# Reshaping a Minibinder for a Rubrerythrin Diiron-Binding Domain

The target is the rubrerythrin diiron-binding domain-containing protein from Candidatus Aerophobetes, possibly one domain of a longer chain. Rubrerythrins are iron proteins linked to defence against peroxide.

Target sequence: MQLTTASQVVNFARELEGKSAKLYEDLAQVYEENREAFLSLARENKKNKLRVQRVYTEVISDALETGFSFEGLNPEDYSIRTELIENNSYFDRIEIVTDAEEKIQEFYLEAAKQSKSFLTDISRAFEMMAKKRVERRLKLRSLQGTISCQEEDDLLREESG

The site is mostly helical. One stretch runs from A6 to R14 and another from R43 to E65, with loop residues T4, T5 and G67 to S69 at the edge. Basic residues (R14, R43, K46, K47, K49, R54) are plentiful, and L50, I60 and L64 offer nonpolar surface.

The binder is a 63-residue minibinder with two helices, called helix 1 and helix 2 below.

Starting binder sequence: QREIIRRAKRALIARINNLMDIIEDSDDDGDDDDDEDAEEEDEYDRILEQLQEALDILERLLR

Predicted structure:
């Protein structure tokens, strides 16, 4: 079922942020060394939920009778995992979360594109949210390397020089 | 009429903004603990959903 109203798009955005926060909280429970970094990322997701809600209320306050409708977004195109898989390495679990952030970025970019002509303020907010995913992916890459020097589970390949 | 509905929307938006301000302020100073914070955040999310549903009803009345 496609998302066509601003309320539907905002609610789905909040759902994606919540699922992402859950993944970081799960990582924080398992990996003590990077716990604070993961909890900080989950806290950012919760702040993103509030920001999306604020932008929606500002649009409703200003543009009361626009009649705008999105062309449509399909939630199945932006499905993300909600669970870390048992017995996965740290490396693989970071890959799962990185993939989730890429899907969230794709969602925000498409939502921004469909709203740009009529709802400029919400479109800019969606673009900002998409940009946050780029920075988040860089941080995840850095965190992915923190443990690899000391743990062989992440690197099973052998290259005997 | 439409003016009464517009006034109701403004009041509802102001209430939503105040709630969001409360949520942001509760995160600033405290290292309040853990499990109680998670339960409180779930309650705030429910309240925000209800207020958004009320906004949707008011929008339908303006059509």
């Amino acid at each position: 079922m496609q998302l066509t109203t601003a309320s539907q798009v905002v609610n789905f955005a909040r759902e994606l942020e919540g699922k992402s926060a859950k993944l970081y909280e799960d990582l924080a429970q398992v990996y003590e060394e990077n716990r604070e970094a993961f909890l900080s990322l989950a806290r950012e997701n919760k702040k993103n939920k509030l920001r999306v809600q604020r932008v929606y209320t500002e649009v409703i306050s200003d543009a009361l009778e626009t009649g705008f409708s999105f062309e449509g977004l399909n939630p199945e195109d932006y499905s993300i995992r909600t669970e870390l898989i048992e017995n996965n390495s740290y490396f693989d679990r970071i890959e799962i979360v990185t993939d989730a952030e890429e899907k969230i970025q794709e969602f925000y970019l498409e939502a921004a594109k469909q709203s740009k002509s009529f709802l400029t303020d919400i479109s800019r907010a969606f673009e900002m949210m998409a940009k946050k995913r780029v920075e988040r992916r860089l941080k995840l890459r850095s965190l992915q390397g923190t443990i690899s020097c000391q743990e062989e589970d992440d690197l099973l390949r052998e290259e005997s020089g | 009429q439409r003016e009464i509905i517009r006034r109701a929307k403004r009041a509802l938006i102001a209430r939503i903004n105040n709630l969001m301000d409360i949520i942001e302020d509760s995160d600033d100073d405290g290292d309040d603990d853990d499990d109680e914070d998670a339960e409180e955040e779930d309650e705030y999310d429910r309240i925000l959903e209800q207020l958004q549903e009320a906004l949707d009803i008011l929008e339908r009345l303006l059509r």

All structures and outcomes here are computed by a prediction model; no experiment has tested them. For the starting design, the model finds no dependable way to dock the binder. This is the first reference, and each design below is compared with the reference of its moment.

## R2N+E41D

Problem: R2 is near the start of helix 1 and E41 is in helix 2. What happens when R2 becomes neutral N and E41 becomes the shorter acid D?

Solution: R2N+E41D is expected to leave affinity about where it was, so the reference stays. Neither the old residues nor the new ones have a trustworthy placement against the target, so the contacts cannot explain the result.

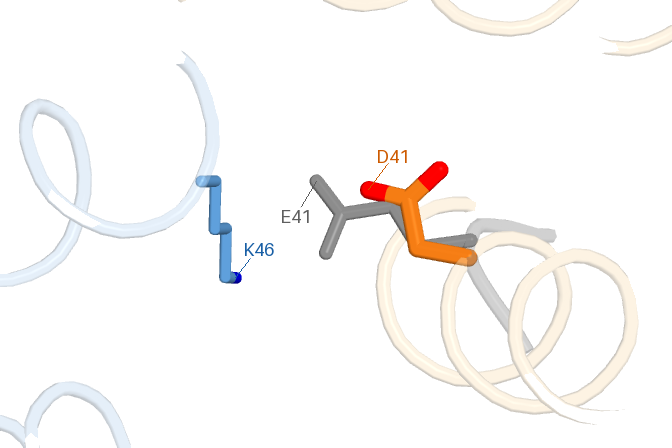
Mutation E41D, with the old side chain in gray, the new one in orange and target residue K46 in blue. These views use one predicted model apiece and draw its polar contacts as dashes; only those that persist from model to model count as bonds in the text.

## N17D

Problem: N17 lies midway along helix 1. Does swapping its neutral amide for a negative charge change anything?

Solution: No real change is expected from N17D, and the reference is kept. The binder still lacks a reliable docked position, so this says little about how N or D would behave in a settled interface.

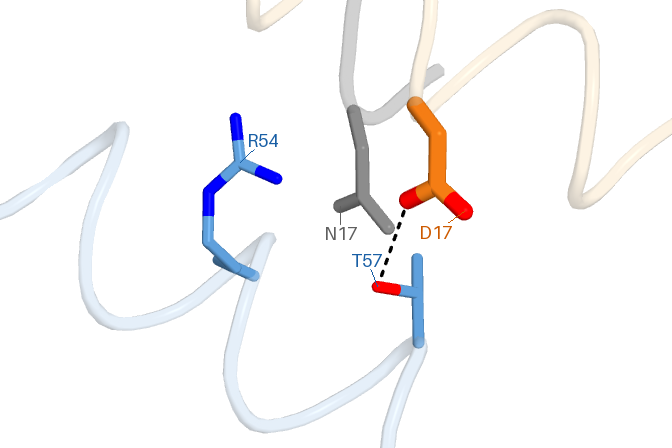
Mutation N17D, drawn with target residues R54 and T57.

## K9Y

Problem: K9 is in helix 1, with no dependable contact to report. What does an aromatic ring do in place of this long, charged side chain?

Solution: K9Y is expected to enhance affinity, and it becomes the new reference. The model now settles on a docked position, in which the binder's Y9 hydrogen-bonds to the target's Y56 and lies against the target's I60 and L64. A likely reason is that a large, mostly nonpolar side chain suits those two residues better than a charged lysine.

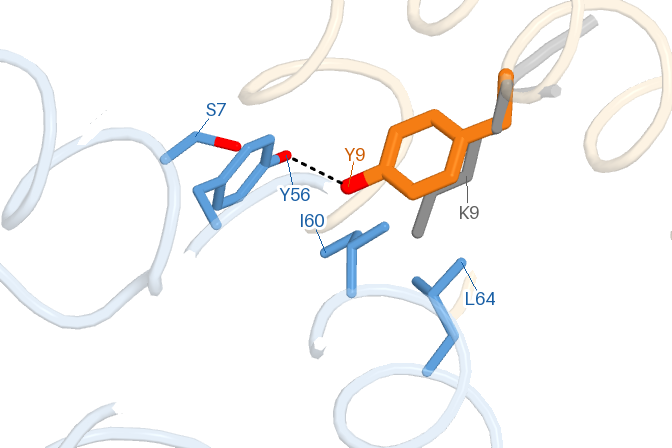
Mutation K9Y, with the old binder laid onto the new pose and target residues S7, Y56, I60 and L64 drawn.

## D56E

Problem: D56, in helix 2, hydrogen-bonds to the target's T5 and touches the target's S7 and Q8. Can E, with the same charge but a longer side chain, take over?

Solution: D56E is expected to hurt, so Y9 with D56 remains the reference. The contacts to T5, S7 and Q8 are no longer predicted with any confidence. Since the charge is unchanged, the extra length is the probable problem.

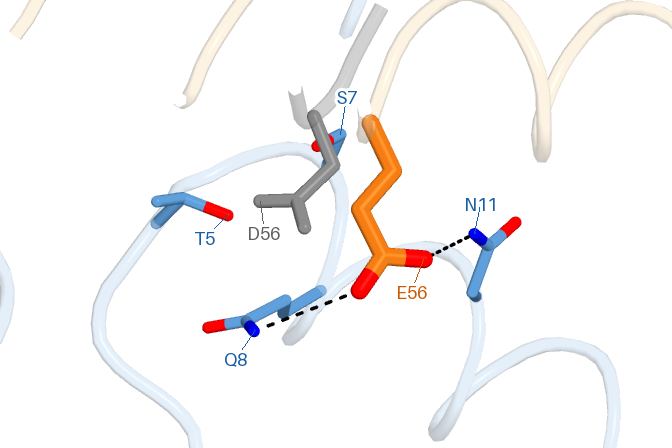
Mutation D56E, drawn with target residues T5, S7, Q8 and N11.

## E59W

Problem: E59, in helix 2, is a busy residue. Its side chain hydrogen-bonds to the target's S7 and to the backbone of the target's A6 and S7, while also packing against T5 and A6. What if it becomes a large aromatic W?

Solution: E59W is expected to reduce affinity by a wide margin, and the reference does not move. None of E59's contacts survives in a believable pose. Tryptophan is bulky and cannot replace the carboxylate's set of hydrogen bonds, which may account for the loss.

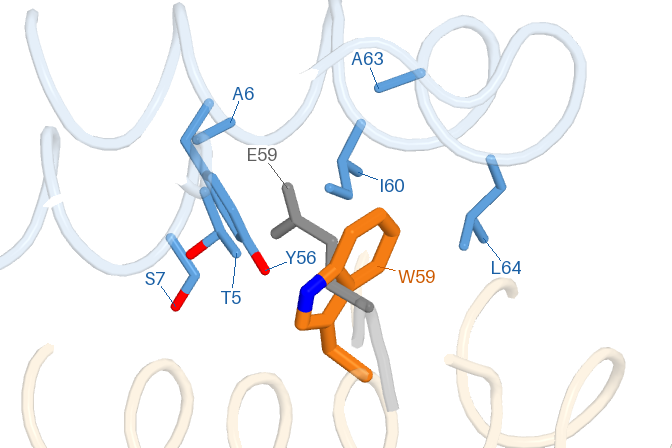
Mutation E59W, drawn with target residues T5, A6, S7, Y56, I60, A63 and L64.

## D21S+D45P

Problem: D21 in helix 1 forms a salt bridge with the target's R54, and D45 in helix 2 forms salt bridges with the target's R14 and K49. What follows when S and P replace these two acids?

Solution: D21S+D45P is expected to hurt badly, so both acids stay in the reference. The docked arrangement is lost, and with it all three salt bridges. Removing two negative charges that face basic residues is a plausible cause, but the pair cannot show which mutation matters more.

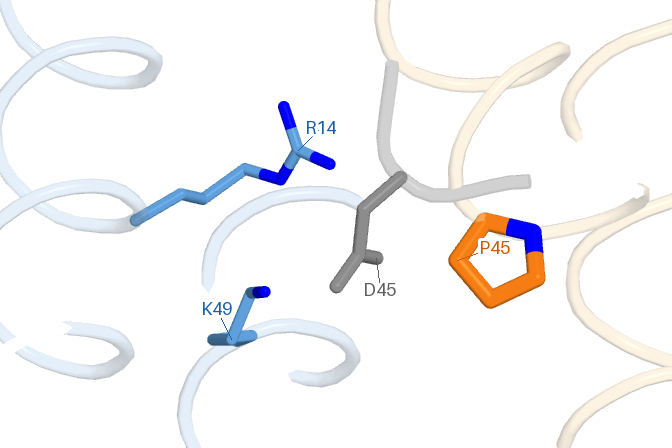
Mutation D45P, drawn with target residues R14 and K49.

## I13L+D21E

Problem: I13 in helix 1 packs against the target's T57, and D21 pairs with the target's R54. Do close relatives, L and E, serve as well?

Solution: Together, I13L+D21E is expected to reduce affinity, and the reference holds. L13 keeps T57 and adds I60, yet E21 has only a marginal contact with R54, and the binder's M20 no longer packs against the target's L50. The weakened charge pairing may contribute, though the two mutations are not separated here.

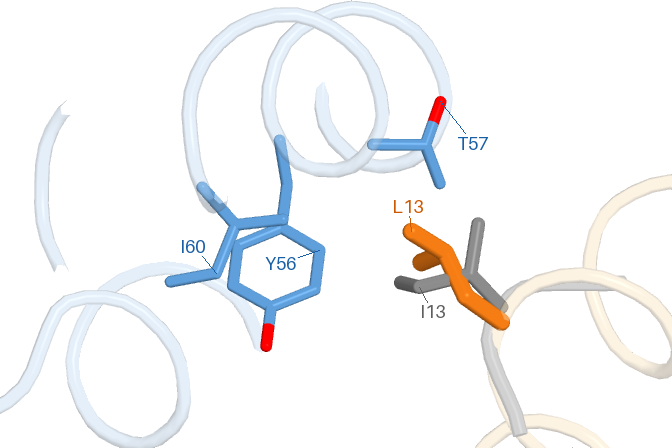
Mutation I13L, drawn with target residues Y56, T57 and I60.

## E59R

Problem: Position 59 comes up again, this time with a reversal of charge. Can R replace E59 beside the target's T5, A6 and S7?

Solution: E59R is expected to hurt a great deal, and E59 is retained. As with W, the model gives no convincing docked position, and the hydrogen bonds to A6 and S7 disappear from view. Arginine is long and positively charged, so it is a poor stand-in for an acid whose carboxylate makes those bonds.

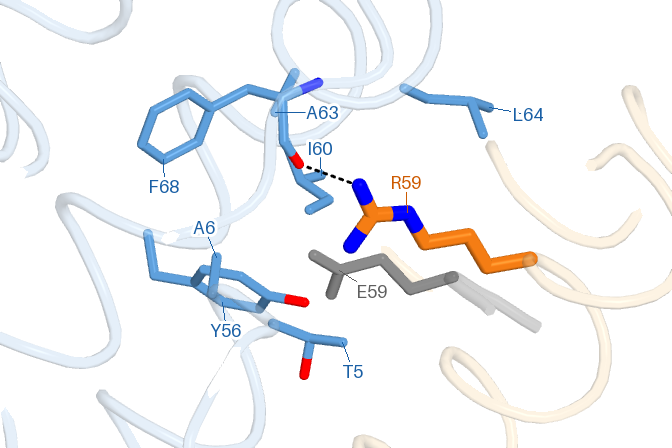
Mutation E59R, drawn with target residues T5, A6, Y56, I60, A63, L64 and F68.

## D56L

Problem: What if D56, the hydrogen-bonding partner of the target's T5, becomes the nonpolar L?

Solution: D56L is expected to reduce affinity sharply, so the reference keeps D56. The contacts to T5, S7 and Q8 are gone from any reliable pose. Leucine's side chain cannot hydrogen-bond, a probable handicap beside these polar residues.

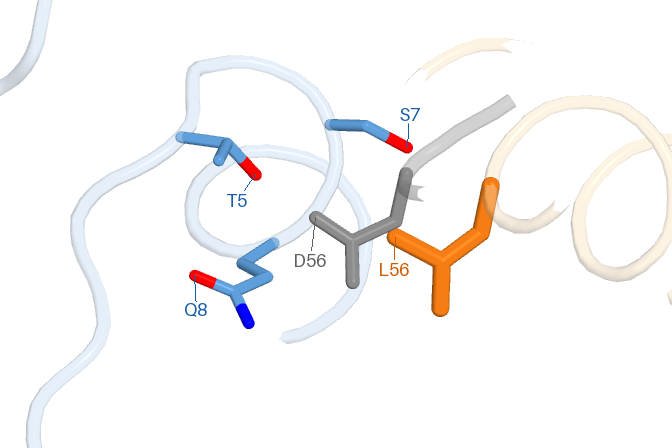
Mutation D56L, drawn with target residues T5, S7 and Q8.

## I16F

Problem: I16, in helix 1, packs against the target's Q53. Is there room for the larger, aromatic F?

Solution: I16F is expected to hurt severely, and I16 stays in the reference. The contact with Q53 is not replaced by anything the model can place with confidence. The added bulk may be hard to accommodate, although without a dependable pose this is only a guess.

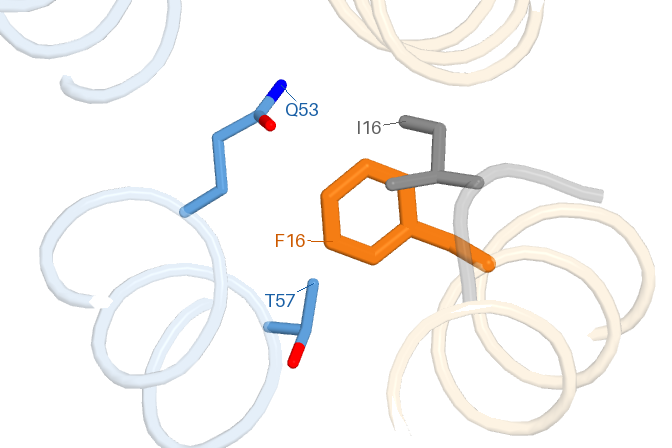
Mutation I16F, drawn with target residues Q53 and T57.

## Y9I+R63Q

Problem: Y9 hydrogen-bonds to the target's Y56 and packs on I60 and L64. R63, in the loop that ends the chain, hydrogen-bonds to the target's S69. What do I and Q do in their places?

Solution: Y9I+R63Q is expected to leave affinity essentially unchanged, and the reference remains as it is. I9 still packs against L64 but gives up Y56 and I60, while Q63 only grazes F68 and S69. The binder's E59 also stops packing on A6. Keeping a nonpolar side chain at position 9 may soften these losses, but a joint change cannot prove it.

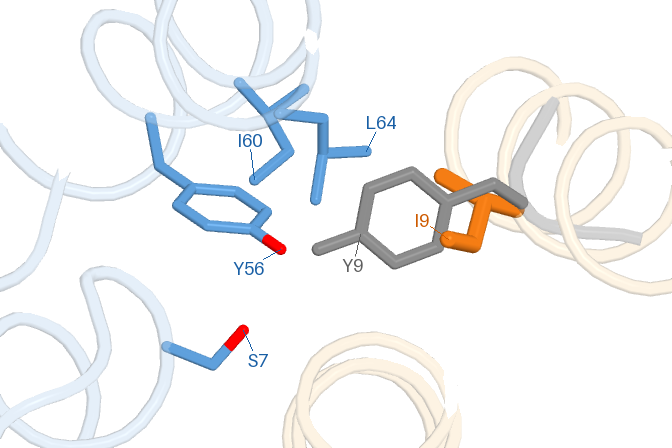
Mutation Y9I, drawn with target residues S7, Y56, I60 and L64.

## E41M+D45W

Problem: E41 in helix 2 has no lasting contact with the target, whereas D45 holds salt bridges to the target's R14 and K49. Can M and W do better?

Solution: E41M+D45W is expected to hurt, so the reference is unchanged. W45 packs broadly against the target's R14, K49, L50 and Q53, but both salt bridges are lost. Elsewhere, the binder's R6 gains one with the target's E65. Facing two basic residues, a negative charge may be worth more than aromatic surface; M41 still makes no lasting contact.

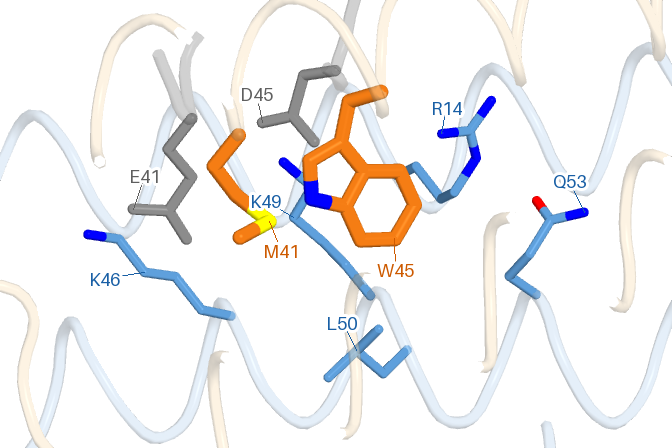
Mutations E41M and D45W, drawn with target residues R14, K46, K49, L50 and Q53.

## D56Q

Problem: Q resembles E in size but carries no charge. Does it suit position 56, next to the target's T5?

Solution: D56Q is expected to reduce affinity heavily, and D56 stays. Once more, the contacts to T5, S7 and Q8 have no reliable replacement. Glutamine can hydrogen-bond, so polarity alone seems insufficient; its greater length, its missing charge or both could be at fault.

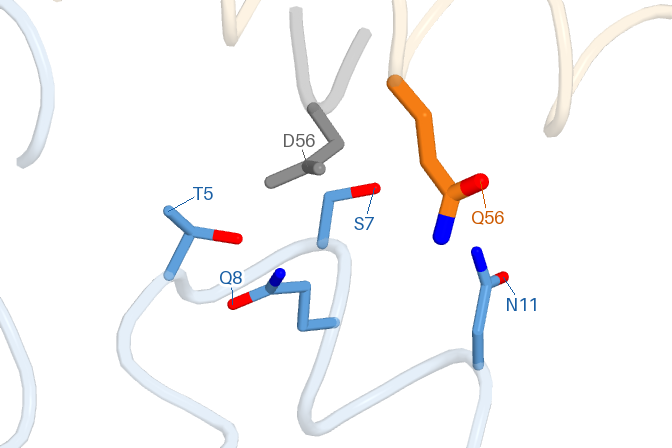
Mutation D56Q, drawn with target residues T5, S7, Q8 and N11.

## L55M+R63Q

Problem: L55, in helix 2, packs against the target's Y56, and R63 hydrogen-bonds to the target's S69. What happens with M and Q here?

Solution: L55M+R63Q is expected to help, and both mutations enter the reference. M55 keeps Y56 and reaches I60, while the side chain of Q63 hydrogen-bonds to the backbone of the target's F68. The binder's I16 gains T57, though Y9 loses I60. Methionine's flexible nonpolar chain suits the added contact, but neither mutation can claim the gain alone.

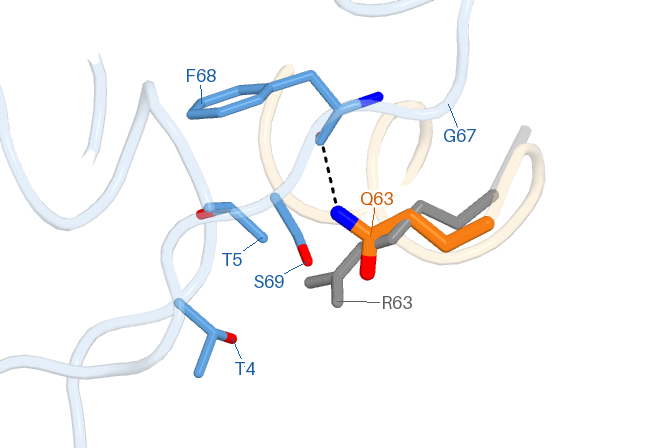
Mutation R63Q, drawn with target residues T4, T5, G67, F68 and S69.

## E59A

Problem: In the new reference, E59 also packs on the target's I60 and L64, beyond its contacts with T5, A6 and S7. What remains if the side chain is cut back to A?

Solution: E59A is expected to hurt, and E59 is kept. A59 touches only L64, and every hydrogen bond to A6 and S7 is lost, as expected for a side chain with no polar group. New contacts appear elsewhere, including a salt bridge from the binder's E41 to the target's K46, but others vanish, such as the binder's L48 on the target's R14.

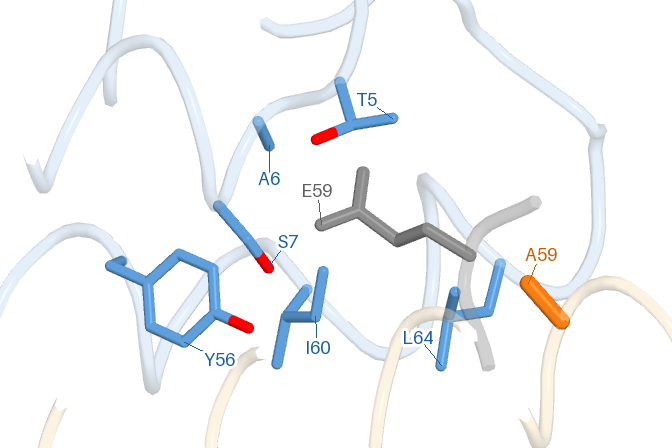
Mutation E59A, drawn with target residues T5, A6, S7, Y56, I60 and L64.

## I13L+E24R

Problem: I13 now packs on the target's I60, and E24, also in helix 1, forms a salt bridge with the target's R54. What do L and R bring?

Solution: I13L+E24R is expected to reduce affinity, leaving the reference in place. L13 touches both T57 and I60, but R24 puts a positive charge near R54, where repulsion is likely. The binder's R60 also loses its contacts with the target's T5 and Q8. The separate effect of I13L remains unknown.

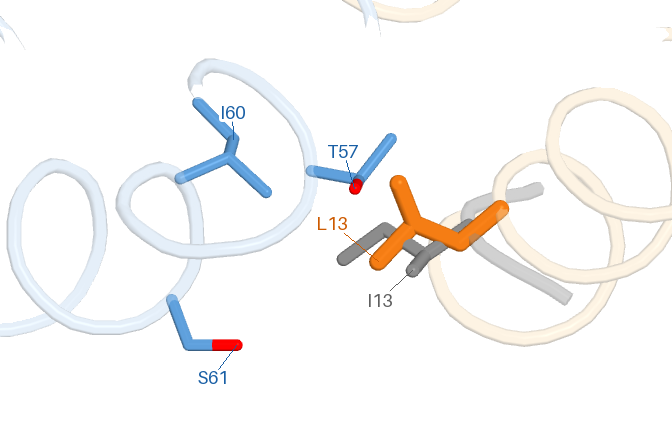
Mutation I13L, drawn with target residues T57, I60 and S61.

## D27M+Q52L

Problem: D27, late in helix 1, barely meets the target's K47. Q52, in helix 2, packs on the target's N11, Q53 and Y56 and hydrogen-bonds to Q53. How do two nonpolar side chains, M and L, compare?

Solution: D27M+Q52L is expected to enhance affinity, and both mutations join the reference. M27 packs on the target's K46, K47 and L50, while L52 keeps all three packing partners without the hydrogen bond. The added nonpolar contact at 27 is a reasonable explanation, but the shares are not separated.

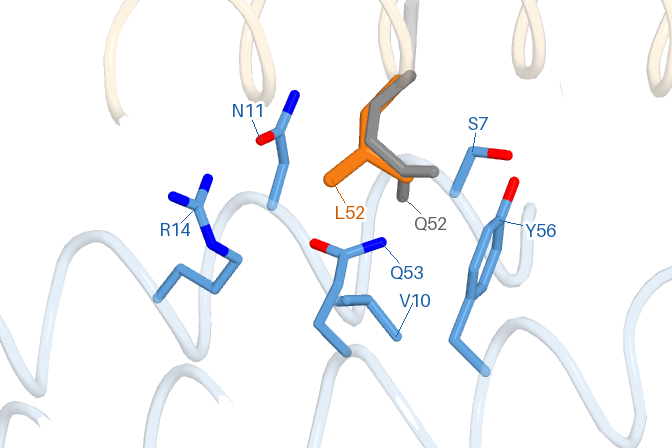
Mutation Q52L, drawn with target residues S7, V10, N11, R14, Q53 and Y56.

## I16L+E39A

Problem: I16 packs on the target's Q53, while E39 in helix 2 has no lasting contact. Does L at 16, with A at 39, improve matters?

Solution: I16L+E39A is expected to hurt, so the reference stands. L16 trades Q53 for T57, the binder's N17 loses T57, and the backbone hydrogen bond from the binder's E49 to the target's N11 disappears. The shifted side-chain shape at 16 may matter, but the pair leaves this open.

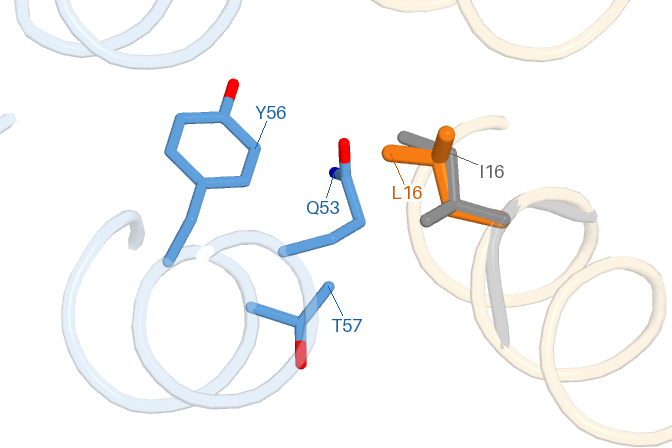
Mutation I16L, drawn with target residues Q53, Y56 and T57.

## The Best Design

The overall best is the reference carrying K9Y, L55M, R63Q, D27M and Q52L. It is expected to have far better affinity than the starting design, with a confidently predicted interface.

Best binder sequence: QREIIRRAYRALIARINNLMDIIEDSMDDGDDDDDEDAEEEDEYDRILEQLLEAMDILERLLQ

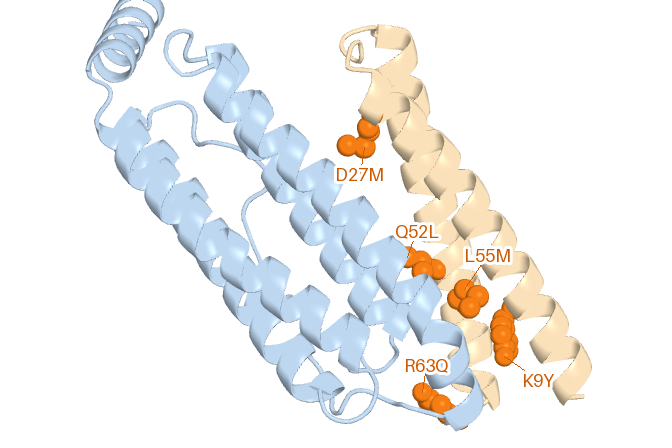
The whole final complex, with the target in pale blue, the binder in pale orange and the side chains that differ from the start as orange spheres.

## What This Target Wants from a Binder

The predictions favor acids placed precisely in helix 2. At position 59, E bonds to the target's A6 and S7, and W, R and A all fare worse. At position 56, D beside T5 outdoes E, Q and L, so a short, charged side chain looks best.

Acids also suit the target's basic residues: D21 and E24 face R54, and D45 faces R14 and K49. Every design that changes one of these is predicted to be worse, but always with a second mutation, so the individual costs are uncertain. Losing or reversing these charges is best avoided.

Nonpolar side chains suit the surface between. Position 9 favors Y over K, and I may be tolerable. M at 27 and 55 and L at 52 appear in improved designs, though each arrived with a partner. At 16, I is the safest choice: F is predicted to be very costly, and L did poorly alongside E39A. At 63, Q is acceptable, but its own benefit is unproven.